# Mutations in a minibinder designed against RPB7

Target, DNA-directed RNA polymerase II subunit RPB7 from environmental samples (possibly a single domain): MYIMDDLFQTQFISEKIKVAYNRLGKDMESYFKSYVESHIEGKCRNEGYIRIGSSKVFHYSSGLLQGSDVYFTVIFEVQCCTPYEDMTLTCIVKNINKIGIRCIIQEDENPMNVFISSEHNSQLEMDKYKEGDSVQVKVLGHRYELNDTFISIIAEII

Starting binder, a helical miniprotein of 65 residues: MAFTPEELEEIRKNFKSLRDYLNHLWEQAVIFYGEEKGFDPEEIARMLRRYRRRLEEEEEERRRR

Computed backbone of the complex, before any changes:
Amino acid sequence: MYIMDDLFQTQFISEKIKVAYNRLGKDMESYFKSYVESHIEGKCRNEGYIRIGSSKVFHYSSGLLQGSDVYFTVIFEVQCCTPYEDMTLTCIVKNINKIGIRCIIQEDENPMNVFISSEHNSQLEMDKYKEGDSVQVKVLGHRYELNDTFISIIAEII
Amino acid sequence: MAFTPEELEEIRKNFKSLRDYLNHLWEQAVIFYGEEKGFDPEEIARMLRRYRRRLEEEEEERRRR
């Protein structure tokens, strides 16, 4: 956990949230807090992976009535993991076969799945790695889509 | 820099670009995950075709800018 905090940075994200007119009430902040926890946290969006439990309601607009619904622009403060090329990660080996190695960042709420190609790392002795080993890797590329529950990484062992 | 000039020259022997090489590594990841899940070769081939189609769409979108 302590090491994984370096992967997350504070970001502010904006969300347009529809609220049914009959759900309006005094405690809209609590409504928006529940919204971010269930629809945004633990998933990827354009900014990267959003850490579960990290969100705060920073600001919300006045409501804009459209039909039977009221729309709010809400700004959340979140902890976000955003990968970049040449980023160095410390990760734990989970799966090994002749094609390569899969690593994770942590067992609980893993933000990244890291694949290491045996072809790309051809000078390494693949048989000396085992599940549970800690390795340092350099990110070669990353991919994620909206609502993925982790970032996909290809990397090389350094 | 992610790759040395020597590494880039070696990659160019078999791949049109660094991007094509990285896509090759991504395809290996697809195969890896399919095998780890016990998918048969037909399922893995379908996953590869889907990924290749998505990569082609991403390349086409990038060129339209």

The site comprised target strands and adjoining loops between E85 and E156, so residues numbered 85 or higher below are the target's. Binder helix 2 lay across the strands, with W26 against G141–R143 and S152–I154, F32 near N95, I99, R102 and F115, and Y21 and Q28 beside the stretch from S117 to H120. The binder's N-terminus reached D86 and K138, while helix 3 faced R143 and E145.

All structures and changes in binding described here were computed, and none was measured. Each mutant was made from, and compared with, the parent sequence, meaning the best design up to that point.

1. Y21L was predicted to be strongly deleterious. In helix 2, Y21 had rested against target H120 and hydrogen-bonded to it, whereas leucine made no lasting contact. The binder's N-terminus also lost its backbone hydrogen bonds to D86 and K138 and its packing against L140. New contacts from L22 to L140 and Q28 to I99 apparently did not compensate. Leucine is shorter and has no hydroxyl, which probably left it unable to engage the histidine.

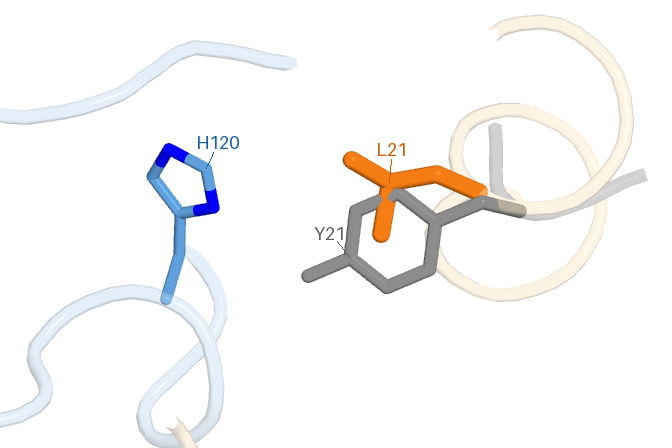
Y21L beside target H120, with the old side chain in gray, the new one in orange and the target in blue. Throughout, dashed lines are the polar contacts of just the one model drawn; the discussion ignores those that don't recur across predictions.

2. A2V/L25A/I31M/E35V underperformed the parent sequence by a wide margin in silico. Previously, the A2 backbone had bonded to target D86 and K138, L25 had lain against H120 and I154, and both I31 and E35 had touched I99. The mutant could not be placed reliably on the target. Shortening L25 may have left a gap in the nonpolar packing, but its effect could not be separated from those of the other mutations.

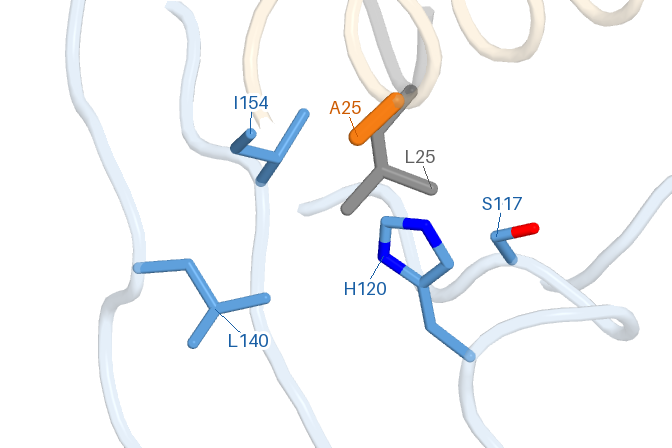
L25A with target S117, H120, L140 and I154.

3. L22F was expected to give a weaker binder. The helix 2 leucine had packed against target I154, while phenylalanine only grazed I154 and L140, and binder H24 gained packing with E119. Although the target patch was hydrophobic, the larger side chain made poorer contact, suggesting that a flat, rigid ring fitted it less well than a branched chain.

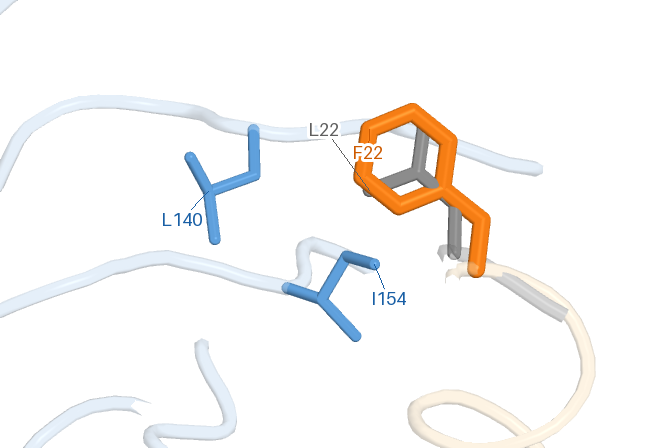
L22F next to target L140 and I154.

4. A29T/Y33W/E35D/E36P was predicted to be highly deleterious. In the parent sequence, A29, Y33 and E35 had contacted target F115, R102 and I99, respectively, and E36 had hydrogen-bonded to N95 and N97. No dependable bound arrangement emerged for the mutant. Threonine and aspartate favor helices less than the residues they replaced, and proline restricts the backbone, so the end of helix 2 may have been distorted. No single mutation could be blamed.

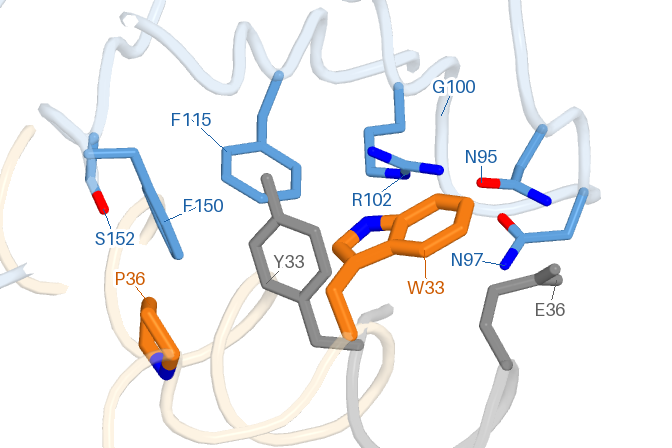
Y33W and E36P near target N95, N97, R102, F115 and F150.

5. L25F greatly underperformed in silico. Leucine had occupied the space by target H120 and I154, and with phenylalanine there the binder's position became uncertain. Because this mutation stood alone, it showed that hydrophobic character was not sufficient at position 25. The ring was plausibly too bulky to let helix 2 settle onto the strands.

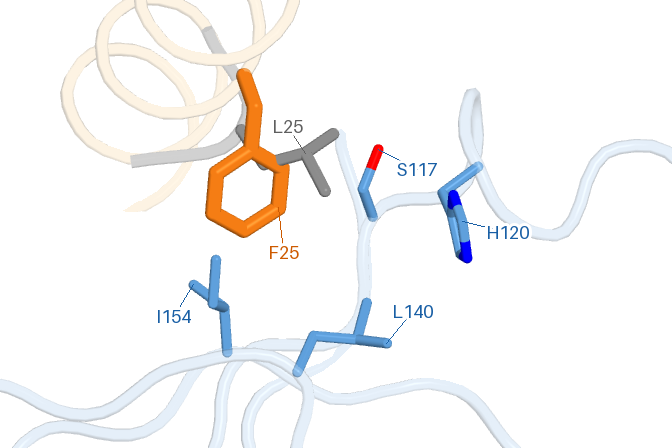
L25F overlaid on the parent's pose, with target S117, H120, L140 and I154.

6. A2P was predicted to be beneficial, and this mutant became the parent sequence. Alanine in the N-terminal loop had made only backbone hydrogen bonds, to target D86 and K138. Proline, which lacks a backbone NH, gave up the bond to D86 but kept the one to K138, and it nestled against E85, D86, K138 and L140. The added packing, perhaps helped by a stiffer loop, appeared to outweigh the lost bond.

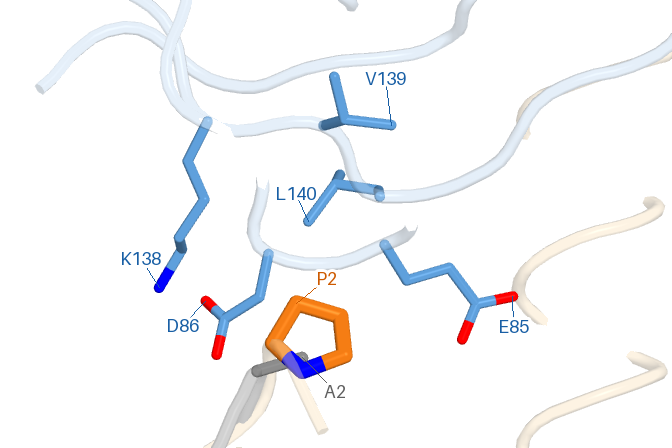
A2P among target E85, D86, K138, V139 and L140.

7. The Q28N/E36K mutant was expected to be a much weaker binder. Q28 had touched target F115 and hydrogen-bonded to S117 and E119, but the shorter asparagine held no stable contact. The binder also sat differently: whereas E36 had bonded to N95 and N97, K36 bonded to the L140 backbone and lay against I154, on another part of the site. Loss of the glutamine's reach, the charge reversal or both may have unsettled the original arrangement.

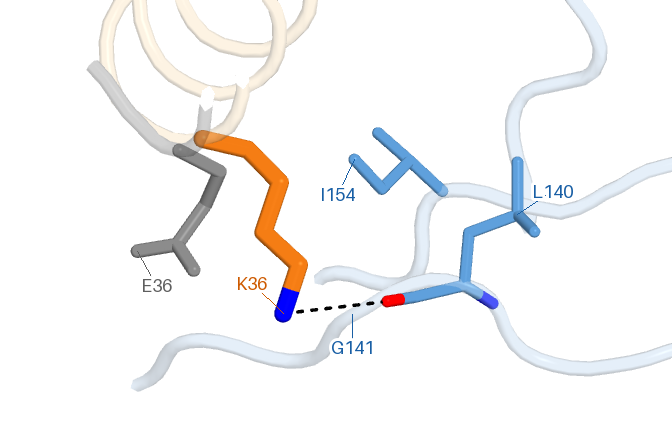
E36K with target L140, G141 and I154, the old binder superimposed on the new pose.

8. E7Q/E36I outperformed the parent sequence in silico, and both mutations were carried forward with A2P. In helix 1, E7 had been close to the similarly charged target E156, and neutral glutamine formed a hydrogen bond there instead. In the loop after helix 2, I36 still packed against N95 but lacked the glutamate's bonds to N95 and N97. P2 also lost its packing with K138. Relief of charge repulsion was a plausible source of the gain, although neither mutation was tested alone.

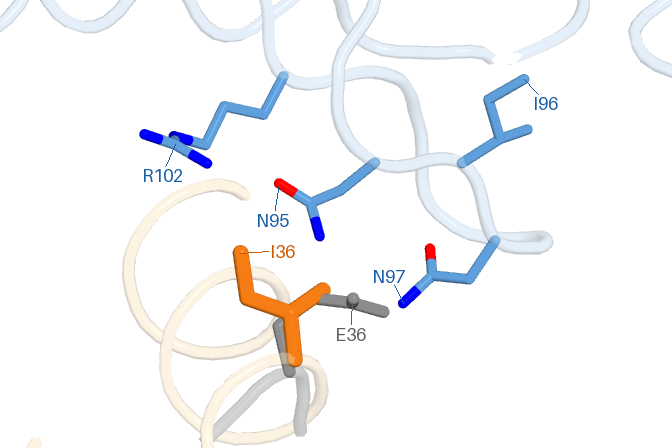
E36I beside target N95, I96, N97 and R102.

9. For P2F/Q28I, the predicted effect was strongly deleterious. F2 retained contact with target D86 and the backbone bond to K138, but not the proline's packing against E85 and L140. I28 merely touched E119, without the glutamine's hydrogen bonds to S117 and E119 or its contact with F115. Elsewhere, M1 engaged E85 and D86 and L25 met H120, while I31 left I99. Both mutations removed interactions, so either could have contributed.

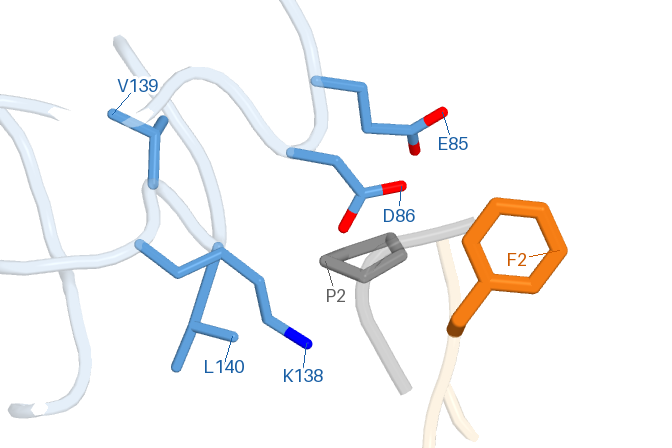
P2F with target E85, D86, K138, V139 and L140.

10. F15Y/E27G/A29M/R54K was expected to be a stronger binder and was adopted as the parent sequence. A29 had touched only target F115, whereas methionine also reached S152 and I154. Y15 just brushed E119, and position 27 made no steady contact before or after. K54 lay against R143 in place of the arginine's salt bridge to E145, and the E58 bridge to R143 was also lost. Meanwhile, binder F39 gained packing with R102, as did E43 and M47 with F150. Broader packing may have been worth more than the salt bridges, but the gain could not be assigned to one mutation.

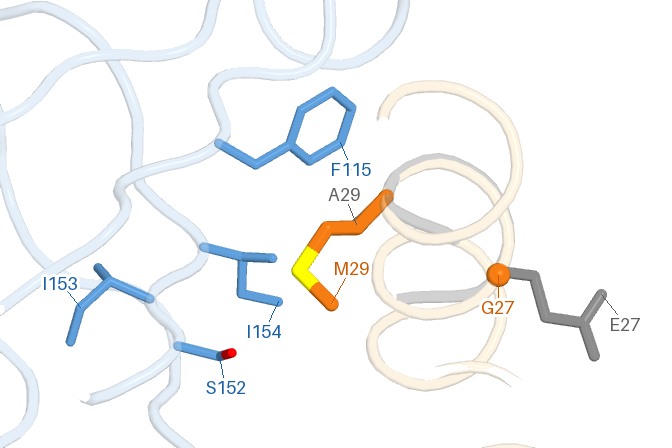
A29M and E27G with target F115, S152, I153 and I154.

11. F32Y markedly underperformed in silico. Tyrosine kept most of the phenylalanine's packing, against target N97, I99–R102 and F115, and added hydrogen bonds to the backbone of N95 and R102. However, F39 lost contact with R102, and E43 and M47 with F150. Binder Y51 engaged R143, but K54 now lay close to that residue's like charge. The local contacts did not readily explain so large a penalty. Accommodating the hydroxyl, and stripping it of water, may have cost more than its bonds returned.

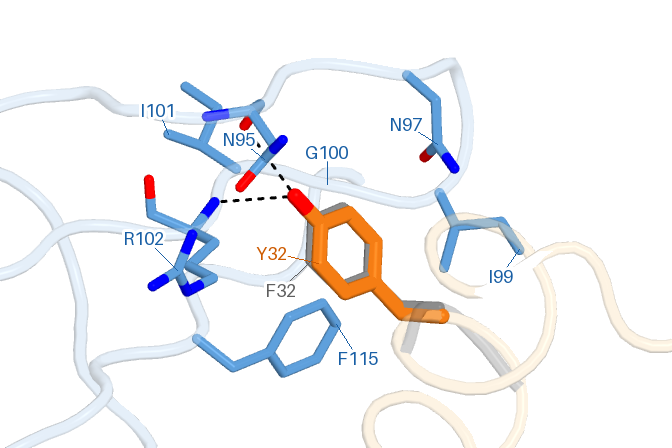
F32Y amid target N95, N97, I99–R102 and F115.

12. Q7Y/L25D/F32L/R50N was predicted to be severely deleterious, and no reliable complex was obtained. In the parent sequence, Q7 had bonded to target E156, L25 had touched I154, F32 had filled the patch around I99 and F115, and R50 had formed salt bridges with E145 and D148. Placing a carboxylate against I154 was probably costly, though losing the aromatic ring or the helix 3 charge could also have mattered.

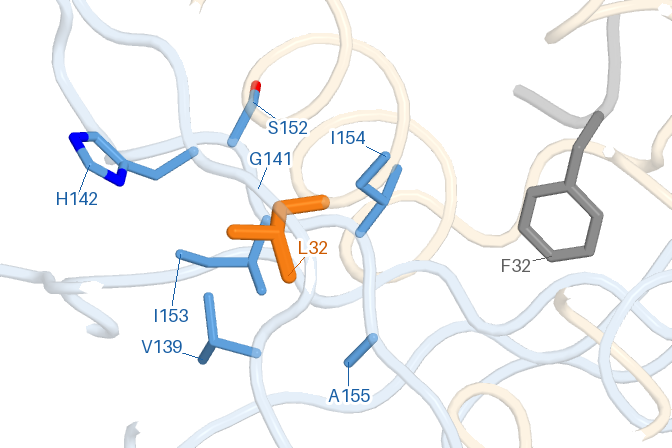
F32L in the mutant overlaid on the parent's pose, with target V139, G141, H142 and S152–A155.

13. W26D/F32V was expected to yield a far weaker binder. W26 had covered target G141–R143 and S152–I154, and F32 the neighboring patch from N95 to R102 together with F115. Without these rings, the binder had no well-defined position. Both patches include a glycine, which can let a flat ring approach the backbone. A small charged aspartate and a short branched valine probably could not supply comparable surface, although their separate effects were unknown.

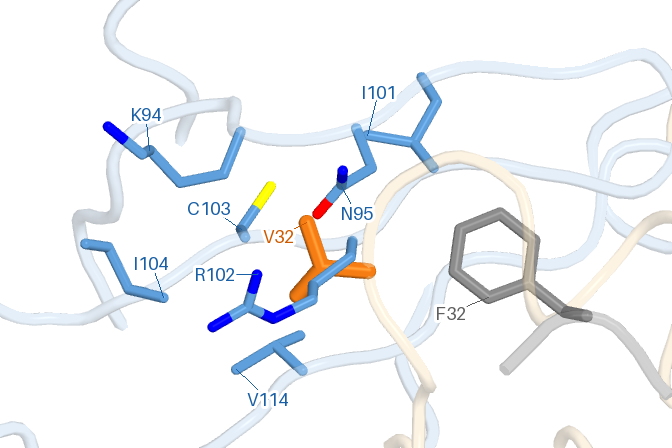
F32V in the mutant overlaid on the parent's pose, with target K94, N95, I101–I104 and V114.

14. Q28L/Y51E underperformed the parent sequence in silico. L28 packed against target F115 and E119 but could not hydrogen-bond to S117 and E119 as glutamine had. In helix 3, E51 replaced a glancing contact with R143 by a salt bridge, and further bridges joined K54 to E145 and E58 to R143. Packing was lost between M29 and I154, F39 and R102, and E43 and F150. The added charge pairs apparently did not make up for the missing hydrogen bonds and packing.

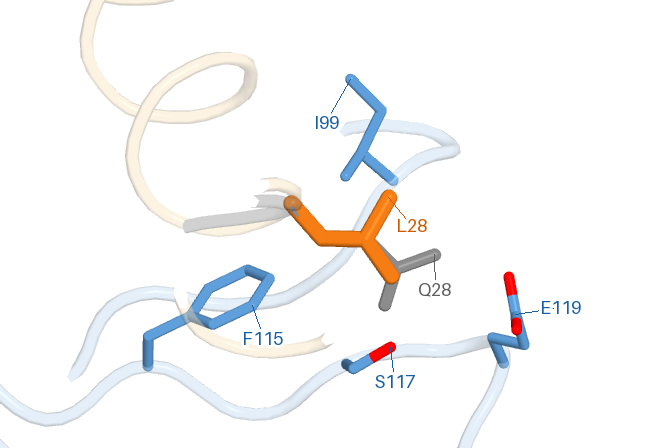
Q28L near target I99, F115, S117 and E119.

15. M1Q/Y21F/K37R/E43Q was predicted to be deleterious. F21 stayed against target H120 but lacked the tyrosine's hydrogen bond. The faint contacts of M1 with D86 and K37 with N95 disappeared, as did the packing of E43 against F150. F3, M29 and F39 also parted from H120, I154 and R102, respectively, while P2 gained packing with K138 and Y51 engaged R143. The missing hydroxyl may have contributed, but it was one of several losses.

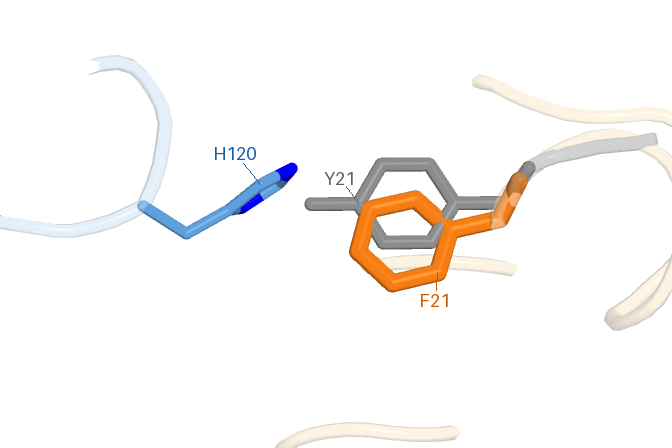
Y21F beside target H120.

16. The P2I/Y21F mutant was expected to be a much weaker binder. I2 made backbone hydrogen bonds to both target D86 and K138, yet packed only against D86, leaving E85 and L140. F21 again touched H120 without bonding to it. M1 bonded to D86 and Y51 to R143, whereas F3, F39 and E43 lost contact with H120, R102 and F150, respectively. The result was consistent with roles for both the proline ring and the tyrosine hydroxyl, without distinguishing them.

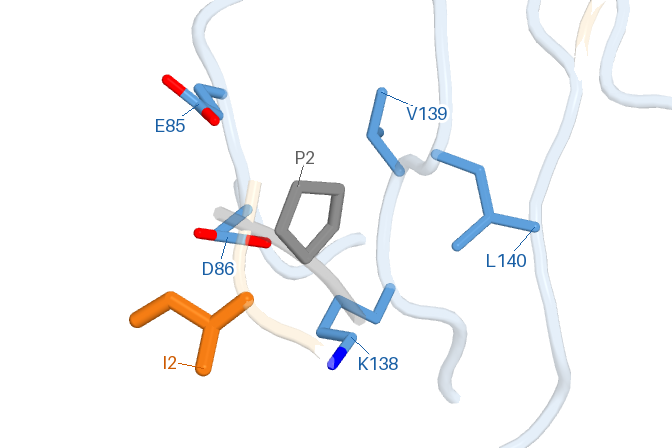
P2I among target E85, D86, K138, V139 and L140.

The best design overall was mutant 10, which carried A2P/E7Q/F15Y/E27G/A29M/E36I/R54K. It was predicted to be a much stronger binder than the starting design, and its interface was modelled with confidence.

Final sequence: MPFTPEQLEEIRKNYKSLRDYLNHLWGQMVIFYGEIKGFDPEEIARMLRRYRRKLEEEEEERRRR

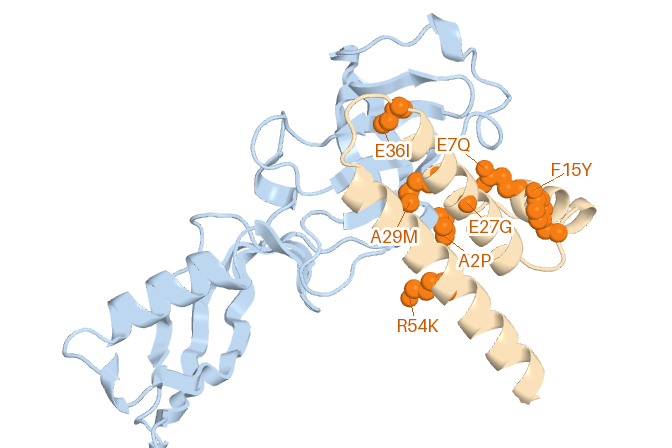
The whole final complex, with the target in pale blue, the binder in pale orange and side chains that differ from the start as orange spheres.

Taken together, the predictions favored an interface carried by closely fitted side chains on binder helix 2. These included tryptophan at 26 over target G141–R143 and S152–I154, phenylalanine at 32 by I99 and F115, and leucines at 22 and 25 against I154. Along the polar edge, they favored residues that both packed and hydrogen-bonded: tyrosine at 21 for H120, and glutamine at 28 for S117 and E119. The evidence for positions 26 and 28 came only from combined mutations.

Around this core, the predictions favored proline at 2 against target E85, D86 and L140. As parts of combined changes, they also favored a neutral amide at 7 opposite E156, isoleucine at 36 by N95, and methionine at 29 reaching S152 and I154, accompanied by helix 3 packing against F150. They argued against phenylalanine at 22 or 25, a hydroxyl on the ring at 32, replacing the core aromatic residues with smaller ones, and trading packing and hydrogen bonds for additional salt bridges.